User: The target is a DUF3310 domain-containing protein.

Target sequence: MSNTVEHPSHYNIGKYEVIDVINDWRLNFQLGNAIKYIARAGRKDPSKTVEDLEKARFYIDYEINRLKGGGEK

Starting antibody Fv, each chain numbered sequentially: VH: EVKLVESGGGLVQPGGSLRLSCATSGFTSKYSFNAWVRQPPGKALEWLAFIIANPDISTTDYSASVKGRFTISRDNSQSILYLQMNTLRAEDSATYYCARVRYQYDNFGYWGQGTLVTVSA VL: QVLMTQTPLSLPVSLGDQASISCRSSQSLLASNGNINLEWYLQKPGQSPKLLIYKVSNRASGVPDRFSGSGSGTDFTLKISRVEAEDLGVYYCFQGLLSEWTFGGGTKLEIK

Here is the predicted structure of the unmutated complex.
Amino acid sequence: MSNTVEHPSHYNIGKYEVIDVINDWRLNFQLGNAIKYIARAGRKDPSKTVEDLEKARFYIDYEINRLKGGGEK
Amino acid sequence: EVKLVESGGGLVQPGGSLRLSCATSGFTSKYSFNAWVRQPPGKALEWLAFIIANPDISTTDYSASVKGRFTISRDNSQSILYLQMNTLRAEDSATYYCARVRYQYDNFGYWGQGTLVTVSA
Amino acid sequence: QVLMTQTPLSLPVSLGDQASISCRSSQSLLASNGNINLEWYLQKPGQSPKLLIYKVSNRASGVPDRFSGSGSGTDFTLKISRVEAEDLGVYYCFQGLLSEWTFGGGTKLEIK
Repeated sequence: MSNTVEHPSHYNIGKYEVIDVINDWRLNFQLGNAIKYIARAGRKDPSKTVEDLEKARFYIDYEINRLKGGGEK
Repeated sequence: EVKLVESGGGLVQPGGSLRLSCATSGFTSKYSFNAWVRQPPGKALEWLAFIIANPDISTTDYSASVKGRFTISRDNSQSILYLQMNTLRAEDSATYYCARVRYQYDNFGYWGQGTLVTVSA
Repeated sequence: QVLMTQTPLSLPVSLGDQASISCRSSQSLLASNGNINLEWYLQKPGQSPKLLIYKVSNRASGVPDRFSGSGSGTDFTLKISRVEAEDLGVYYCFQGLLSEWTFGGGTKLEIK
């Protein structure tokens, strides 16, 4: 029986894991996902750094548009 | 006028594959936020995956129970949501629902009728 | 991962009774913007789930005012002031915070 807890290496390089920051700061779904992709950019798959940053921007834009009241009918 | 219709369910052997489709209509937002949720007979609802997309980019995420075996995708031109299910197991037997998350309210505001998947030898 | 625990699992009632269903999360659902994305869904026999309550206490369109939601932090309650036959079915709470989205185990509202 394993007692190992799996933590993806791209989220735990520093003192704090990404999920702990998201929970500690109480980030909502959109902002939590934005931070997740910022944290993994250049770490999980360096060849995907731009893609990860684009996903982070996507979630920020999503939240901005939601707060401005643009949306589906 | 808003509609989601699942299809592609059926009987499949363990280890097999199946692709579910969900036709969506009546939505006009530049963002689409869709999910798959399943329910084994007599059991609770279980979220499986979501996809959030605009014309340029999409992001997806998966529950631990299906990550690596299932793939959610979307045909933007046809407003069709897909769930590719590989390496099926008996515990994957369930009714599969597609759902739309309402952009401004972040809830499953719209659900299809479900499609039954039975994994049996 | 956030665990959602519903009690009771089965709630037998007489028509006209008040019913109360509890949902507890393993961690706070309060976001930094002050929102709590805690939802309630009703699945009537043979039907798809339907949204009942969102953001703890907001009734979805068409939901009668005999349904009310309340709670904060980790403890949430759905109340039905006068149960009607159309209210019978399984109630699920739901949270959609960053990690895995999770439903509660369900509470079956049924006639005694």

Reply: The structures and all effects on binding described here come from computation, with no experimental measurement behind them.

User: What does HC F50→N + HC Y103→H + HC Y110→L do?

Reply: The modelled interaction stays about the same, so the starting design remains the template. In CDR-H3, HC H103 keeps most of the tyrosine's contacts, including target Y62 and R66. HC N50 only grazes target F29, which the phenylalanine lay against, and HC 110 was peripheral already.

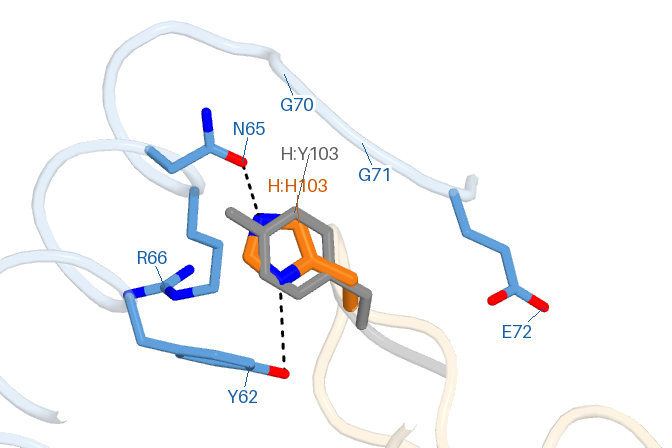
HC Y103→H beside target Y62, N65 and R66, with the old side chain gray, the new one orange and the target blue. In every panel, a dashed line is a polar contact in that particular model; only those that persist from model to model count as bonds in the text.

User: And HC I57→V + HC S58→G + HC D106→S?

Reply: The modelled interaction gets much weaker. In the template, HC I57 rests against target E54, K55 and F58, while HC D106 hydrogen-bonds to target Q30 and forms a salt bridge with R66. The mutant cannot be placed reliably, so its contacts offer no explanation.

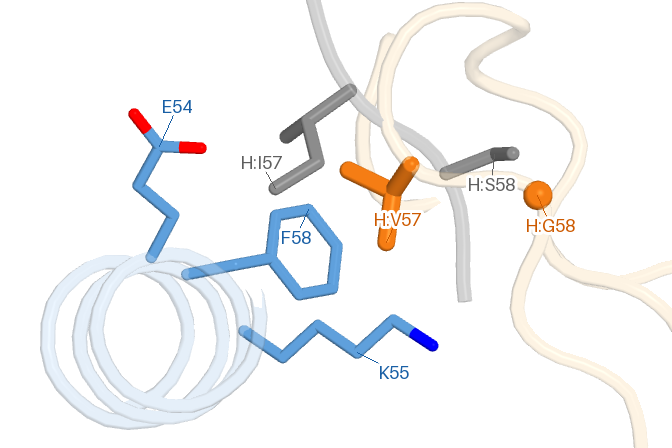
HC I57→V + HC S58→G with target E54, K55 and F58.

User: What about HC I52→V + HC Y103→I + HC D106→N?

Reply: This strengthens the modelled interaction and becomes the template. HC V52 keeps the isoleucine's contacts with target F29, F58, Y59 and Y62. HC I103 covers less than the tyrosine, settling on target Y62 and R66. HC N106 gives up the Q30 hydrogen bond and R66 salt bridge. Smaller side chains may seat better against this aromatic face, but no mutation is isolated.

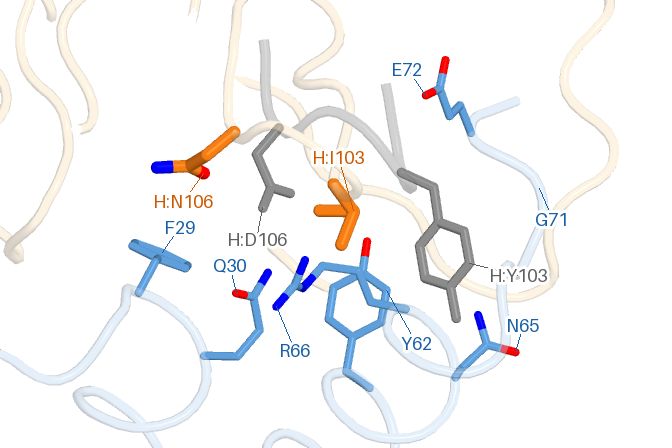
HC Y103→I + HC D106→N near target Q30, Y62 and R66.

User: How does HC R100→E + LC S32→Q + LC L97→K fare?

Reply: The modelled interaction is far weaker. In CDR-L1, LC Q32 keeps the backbone pairing with target R26 but loses the serine's additional hydrogen bond. LC K97 bonds to target N23, HC E100 finds no partner, and HC V52 leaves target F29 and Y59. The new charges may disturb how the loops sit.

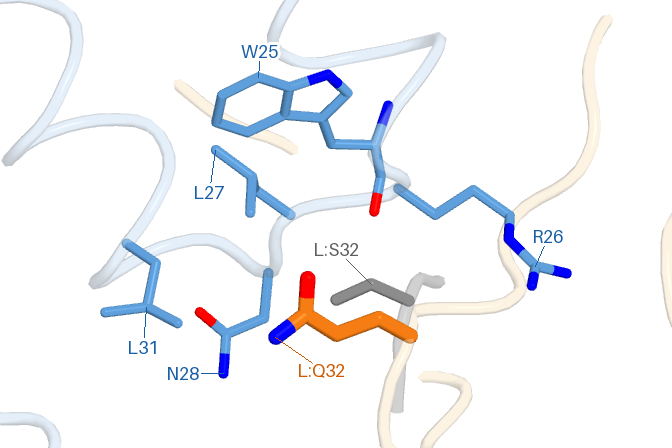
LC S32→Q beside target W25, R26 and L27.

User: What comes of HC A53→S + HC Q104→K + LC G96→L + LC W101→F?

Reply: A stronger modelled interaction, and a new template. In CDR-L3, LC L96 presses against target F29, which glycine hardly reached, and LC F101 preserves the tryptophan's contact there. HC K104 retains a backbone bond to target R66, while HC 53 stays marginal. Better burial of F29 is a plausible but unproven cause.

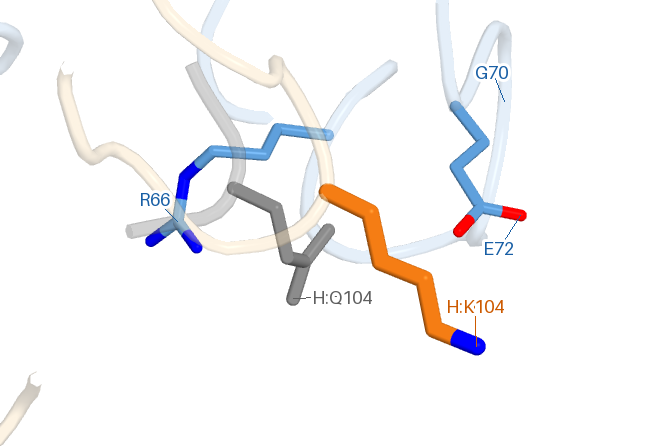
HC Q104→K near target R66, G70 and E72.

User: And HC Y105→L + LC N33→D + LC N37→Y + LC V56→A?

Reply: The modelled interaction gets stronger, and this design takes over as the template. The old asparagines only brushed target N28. Now LC D33 hydrogen-bonds to it, LC Y37 lies against it, and LC A31 and L97 close in. HC L105 and LC A56 make no lasting contact, so enclosing N28 probably explains the gain.

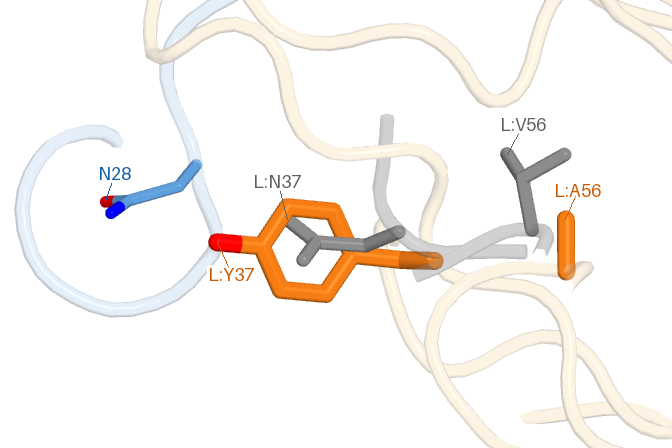
LC N37→Y + LC V56→A with target N28.

User: What happens with HC G26→Y + HC F33→A + LC L30→T?

Reply: The modelled interaction weakens sharply. HC F33 in CDR-H1 bridged target F29 and Y62, whereas alanine only skims Y62. The other mutated positions hardly meet the target, making the lost ring the likeliest cause.

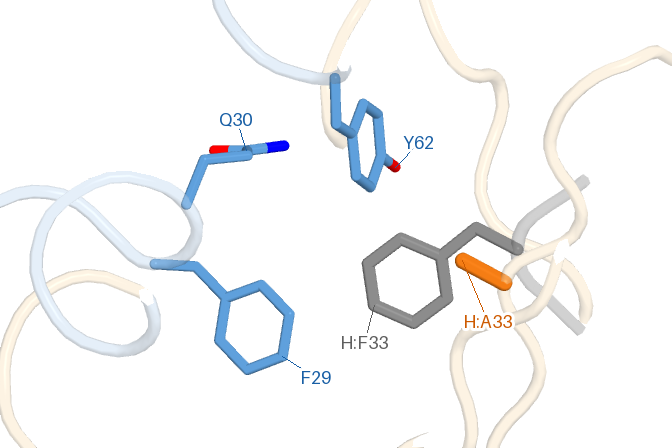
HC F33→A beside target F29, Q30 and Y62.

User: What about HC G26→L + HC T59→L + LC D33→K + LC Y37→N?

Reply: The modelled interaction comes out weaker. HC L59 lacks the hydroxyl needed for threonine's hydrogen bond to target Y59. LC K33 and N37 largely release target N28, and the binder shifts position. Either loss could matter, while HC L26 stays clear of the target.

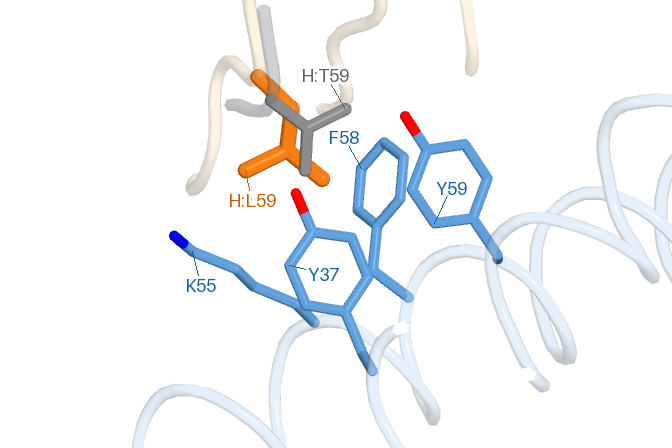
HC T59→L among target Y37, K55, F58 and Y59.

User: How about HC S53→A + HC I103→Y + HC N106→D?

Reply: These reversions make the modelled interaction much weaker. HC Y103 leaves target Y62 and R66 for N65, G71 and E72, and HC F33 and V52 also lose Y62. HC D106 regains its salt bridge with target R66, to no net benefit. Tyrosine may be too bulky for the current template.

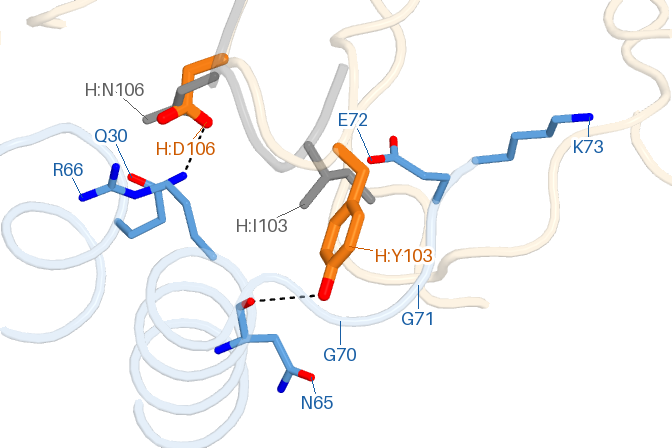
HC I103→Y + HC N106→D near target Q30, N65, R66 and E72.

User: And HC Y31→W + HC F50→Y + HC N106→D + LC S32→D?

Reply: There is little change in the modelled interaction, and the template stays. HC W31 keeps target F58, Y62 and N65 and adds D61, while HC Y50 still meets target F29. HC D106 contacts target Q30 and R66 as asparagine did. LC D32 loses a hydrogen bond but retains the backbone pairing with target R26.

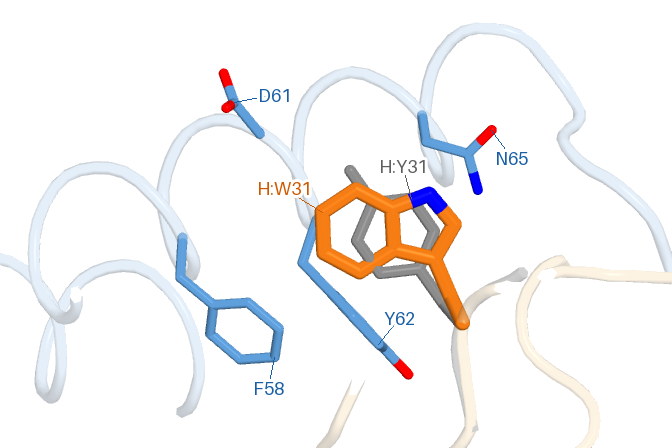
HC Y31→W against target F58, D61, Y62 and N65.

User: What does HC F50→N + HC S53→A + LC L96→M + LC S99→N do?

Reply: The modelled interaction holds level, leaving the template in place. HC N50 again loosens contact with target F29, and the other mutated residues only graze the target. With HC A53 tolerated here and HC D106 in the previous design, HC Y103 becomes the main suspect in the earlier reversions.

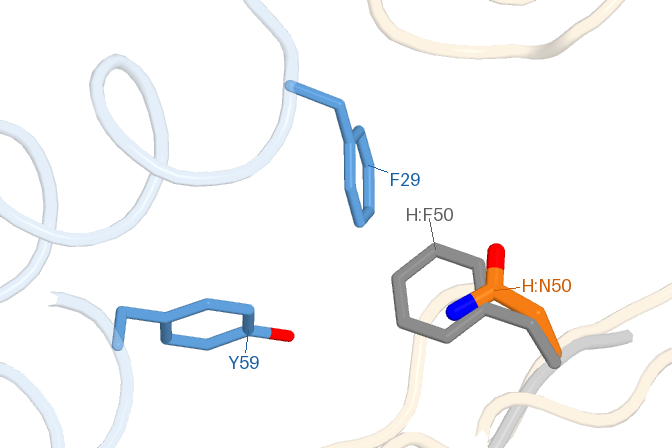
HC F50→N near target F29 and Y59.

User: What about HC S29→N + HC T59→F + LC Q27→L?

Reply: The modelled interaction becomes far weaker. HC F59 loses threonine's hydrogen bond to target Y59 and its contact with target Y37, although HC N29 gains bonds to target N65 and G71. LC 27 is peripheral. As with leucine, a larger, nonpolar residue seems ill suited to HC 59.

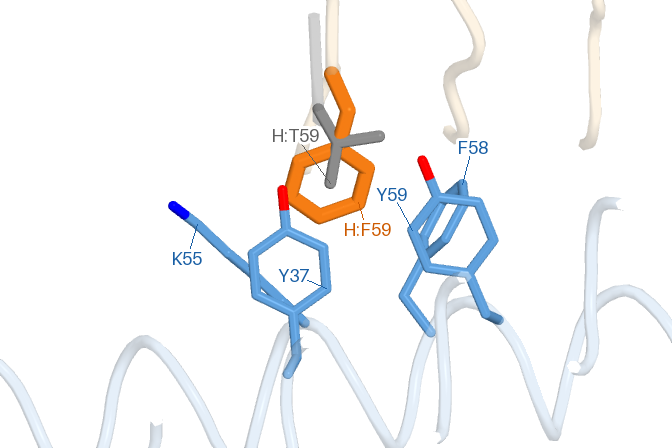
HC T59→F among target Y37, K55, F58 and Y59.

User: And HC Y31→T + HC I103→T + LC F101→D?

Reply: This weakens the modelled interaction. HC T31 no longer reaches target N65, HC T103 loses target Y62, and LC D101 puts a charge where a ring lay against target F29. Each mutation removes nonpolar surface, so all may contribute.

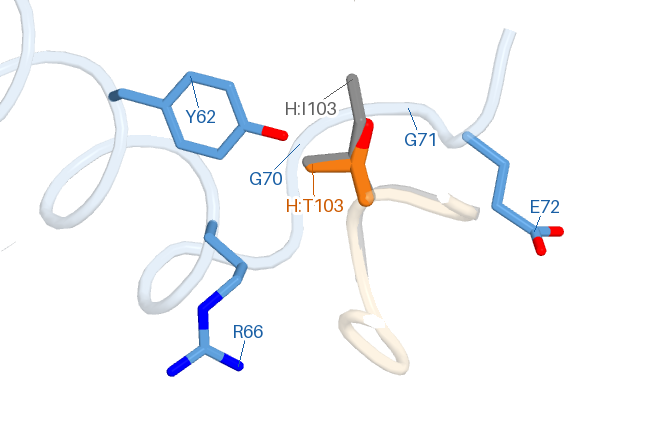
HC I103→T near target Y62 and R66.

User: How does HC I103→L + LC A31→R + LC S32→N do?

Reply: The modelled interaction is essentially unchanged, so the template stands. HC L103 keeps target Y62 and R66 and adds E72. LC R31 extends beyond target N28 to N23, R26 and L27, and LC N32 preserves the backbone pairing with R26. The added contacts bring no net gain.

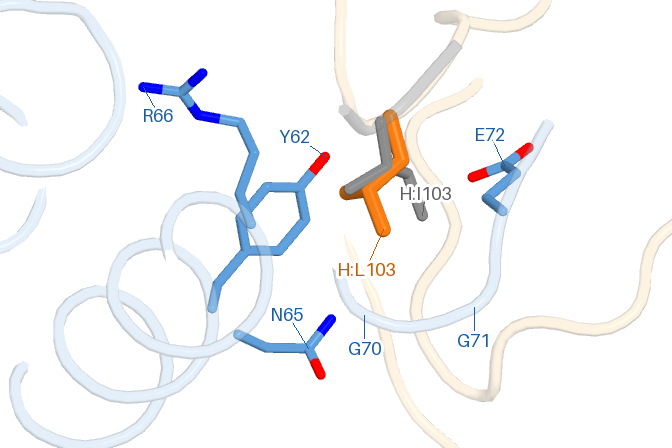
HC I103→L beside target Y62, R66 and E72.

User: What about HC N106→D + LC L97→Y + LC L98→E?

Reply: The modelled interaction gets much weaker. LC Y97 moves from target N28 to F29, LC E98 forms a salt bridge with target K36, and HC D106 trades target Q30 and R66 for Y62. Since HC D106 was tolerated before, the CDR-L3 mutations may be pulling the binder out of position.

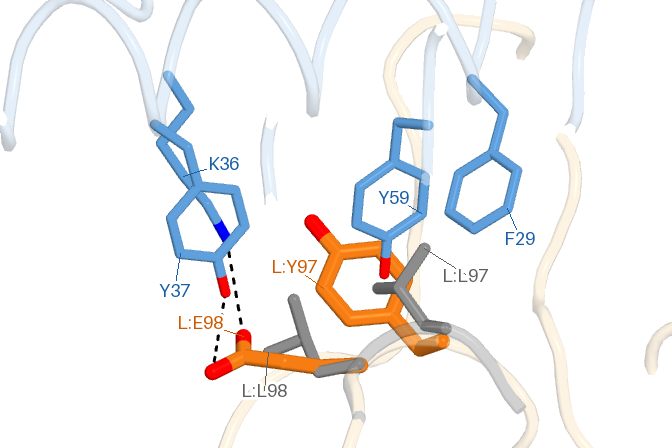
LC L97→Y + LC L98→E near target F29, K36, Y37 and Y59, with the old binder overlaid on the new pose.

User: Which design is best overall, and what does this target want?

Reply: The last template, whose modelled interaction is far stronger than the start's. It carries HC I52→V + A53→S + Y103→I + Q104→K + Y105→L + D106→N and LC N33→D + N37→Y + V56→A + G96→L + W101→F.

Its sequence is: VH: EVKLVESGGGLVQPGGSLRLSCATSGFTSKYSFNAWVRQPPGKALEWLAFIVSNPDISTTDYSASVKGRFTISRDNSQSILYLQMNTLRAEDSATYYCARVRIKLNNFGYWGQGTLVTVSA VL: QVLMTQTPLSLPVSLGDQASISCRSSQSLLASDGNIYLEWYLQKPGQSPKLLIYKASNRASGVPDRFSGSGSGTDFTLKISRVEAEDLGVYYCFQLLLSEFTFGGGTKLEIK

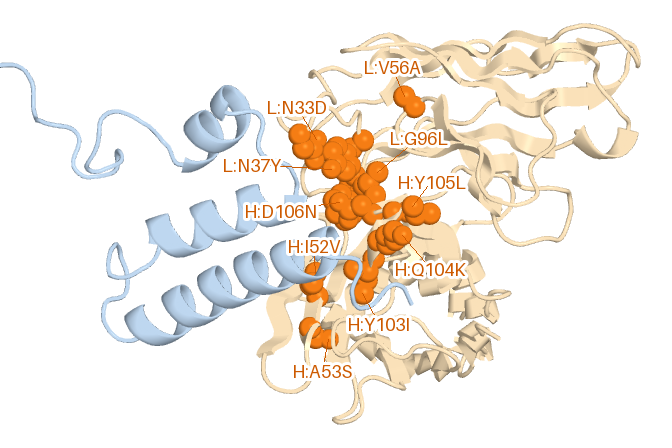
The whole final complex, with the target pale blue, the binder pale orange and side chains that differ from the start as orange spheres.

The predictions favor nonpolar cover over target F29, F58, Y59 and Y62: aromatic rings at HC 31, HC 33 and LC 101, valine at HC 52, and isoleucine or leucine at HC 103. They also favor a small hydroxyl residue at HC 59 that bonds to target Y59, and LC D33, Y37 and L97 around target N28. HC 50 and 53 appear tolerant, and LC 32 accepts serine, aspartate or asparagine beside target R26.

Because mutations come in groups, these preferences are inferences. They argue against stripping the ring from HC 33, enlarging HC 59, returning tyrosine to HC 103, adding charges at LC 97, 98 or 101, and pursuing salt bridges at the expense of fit.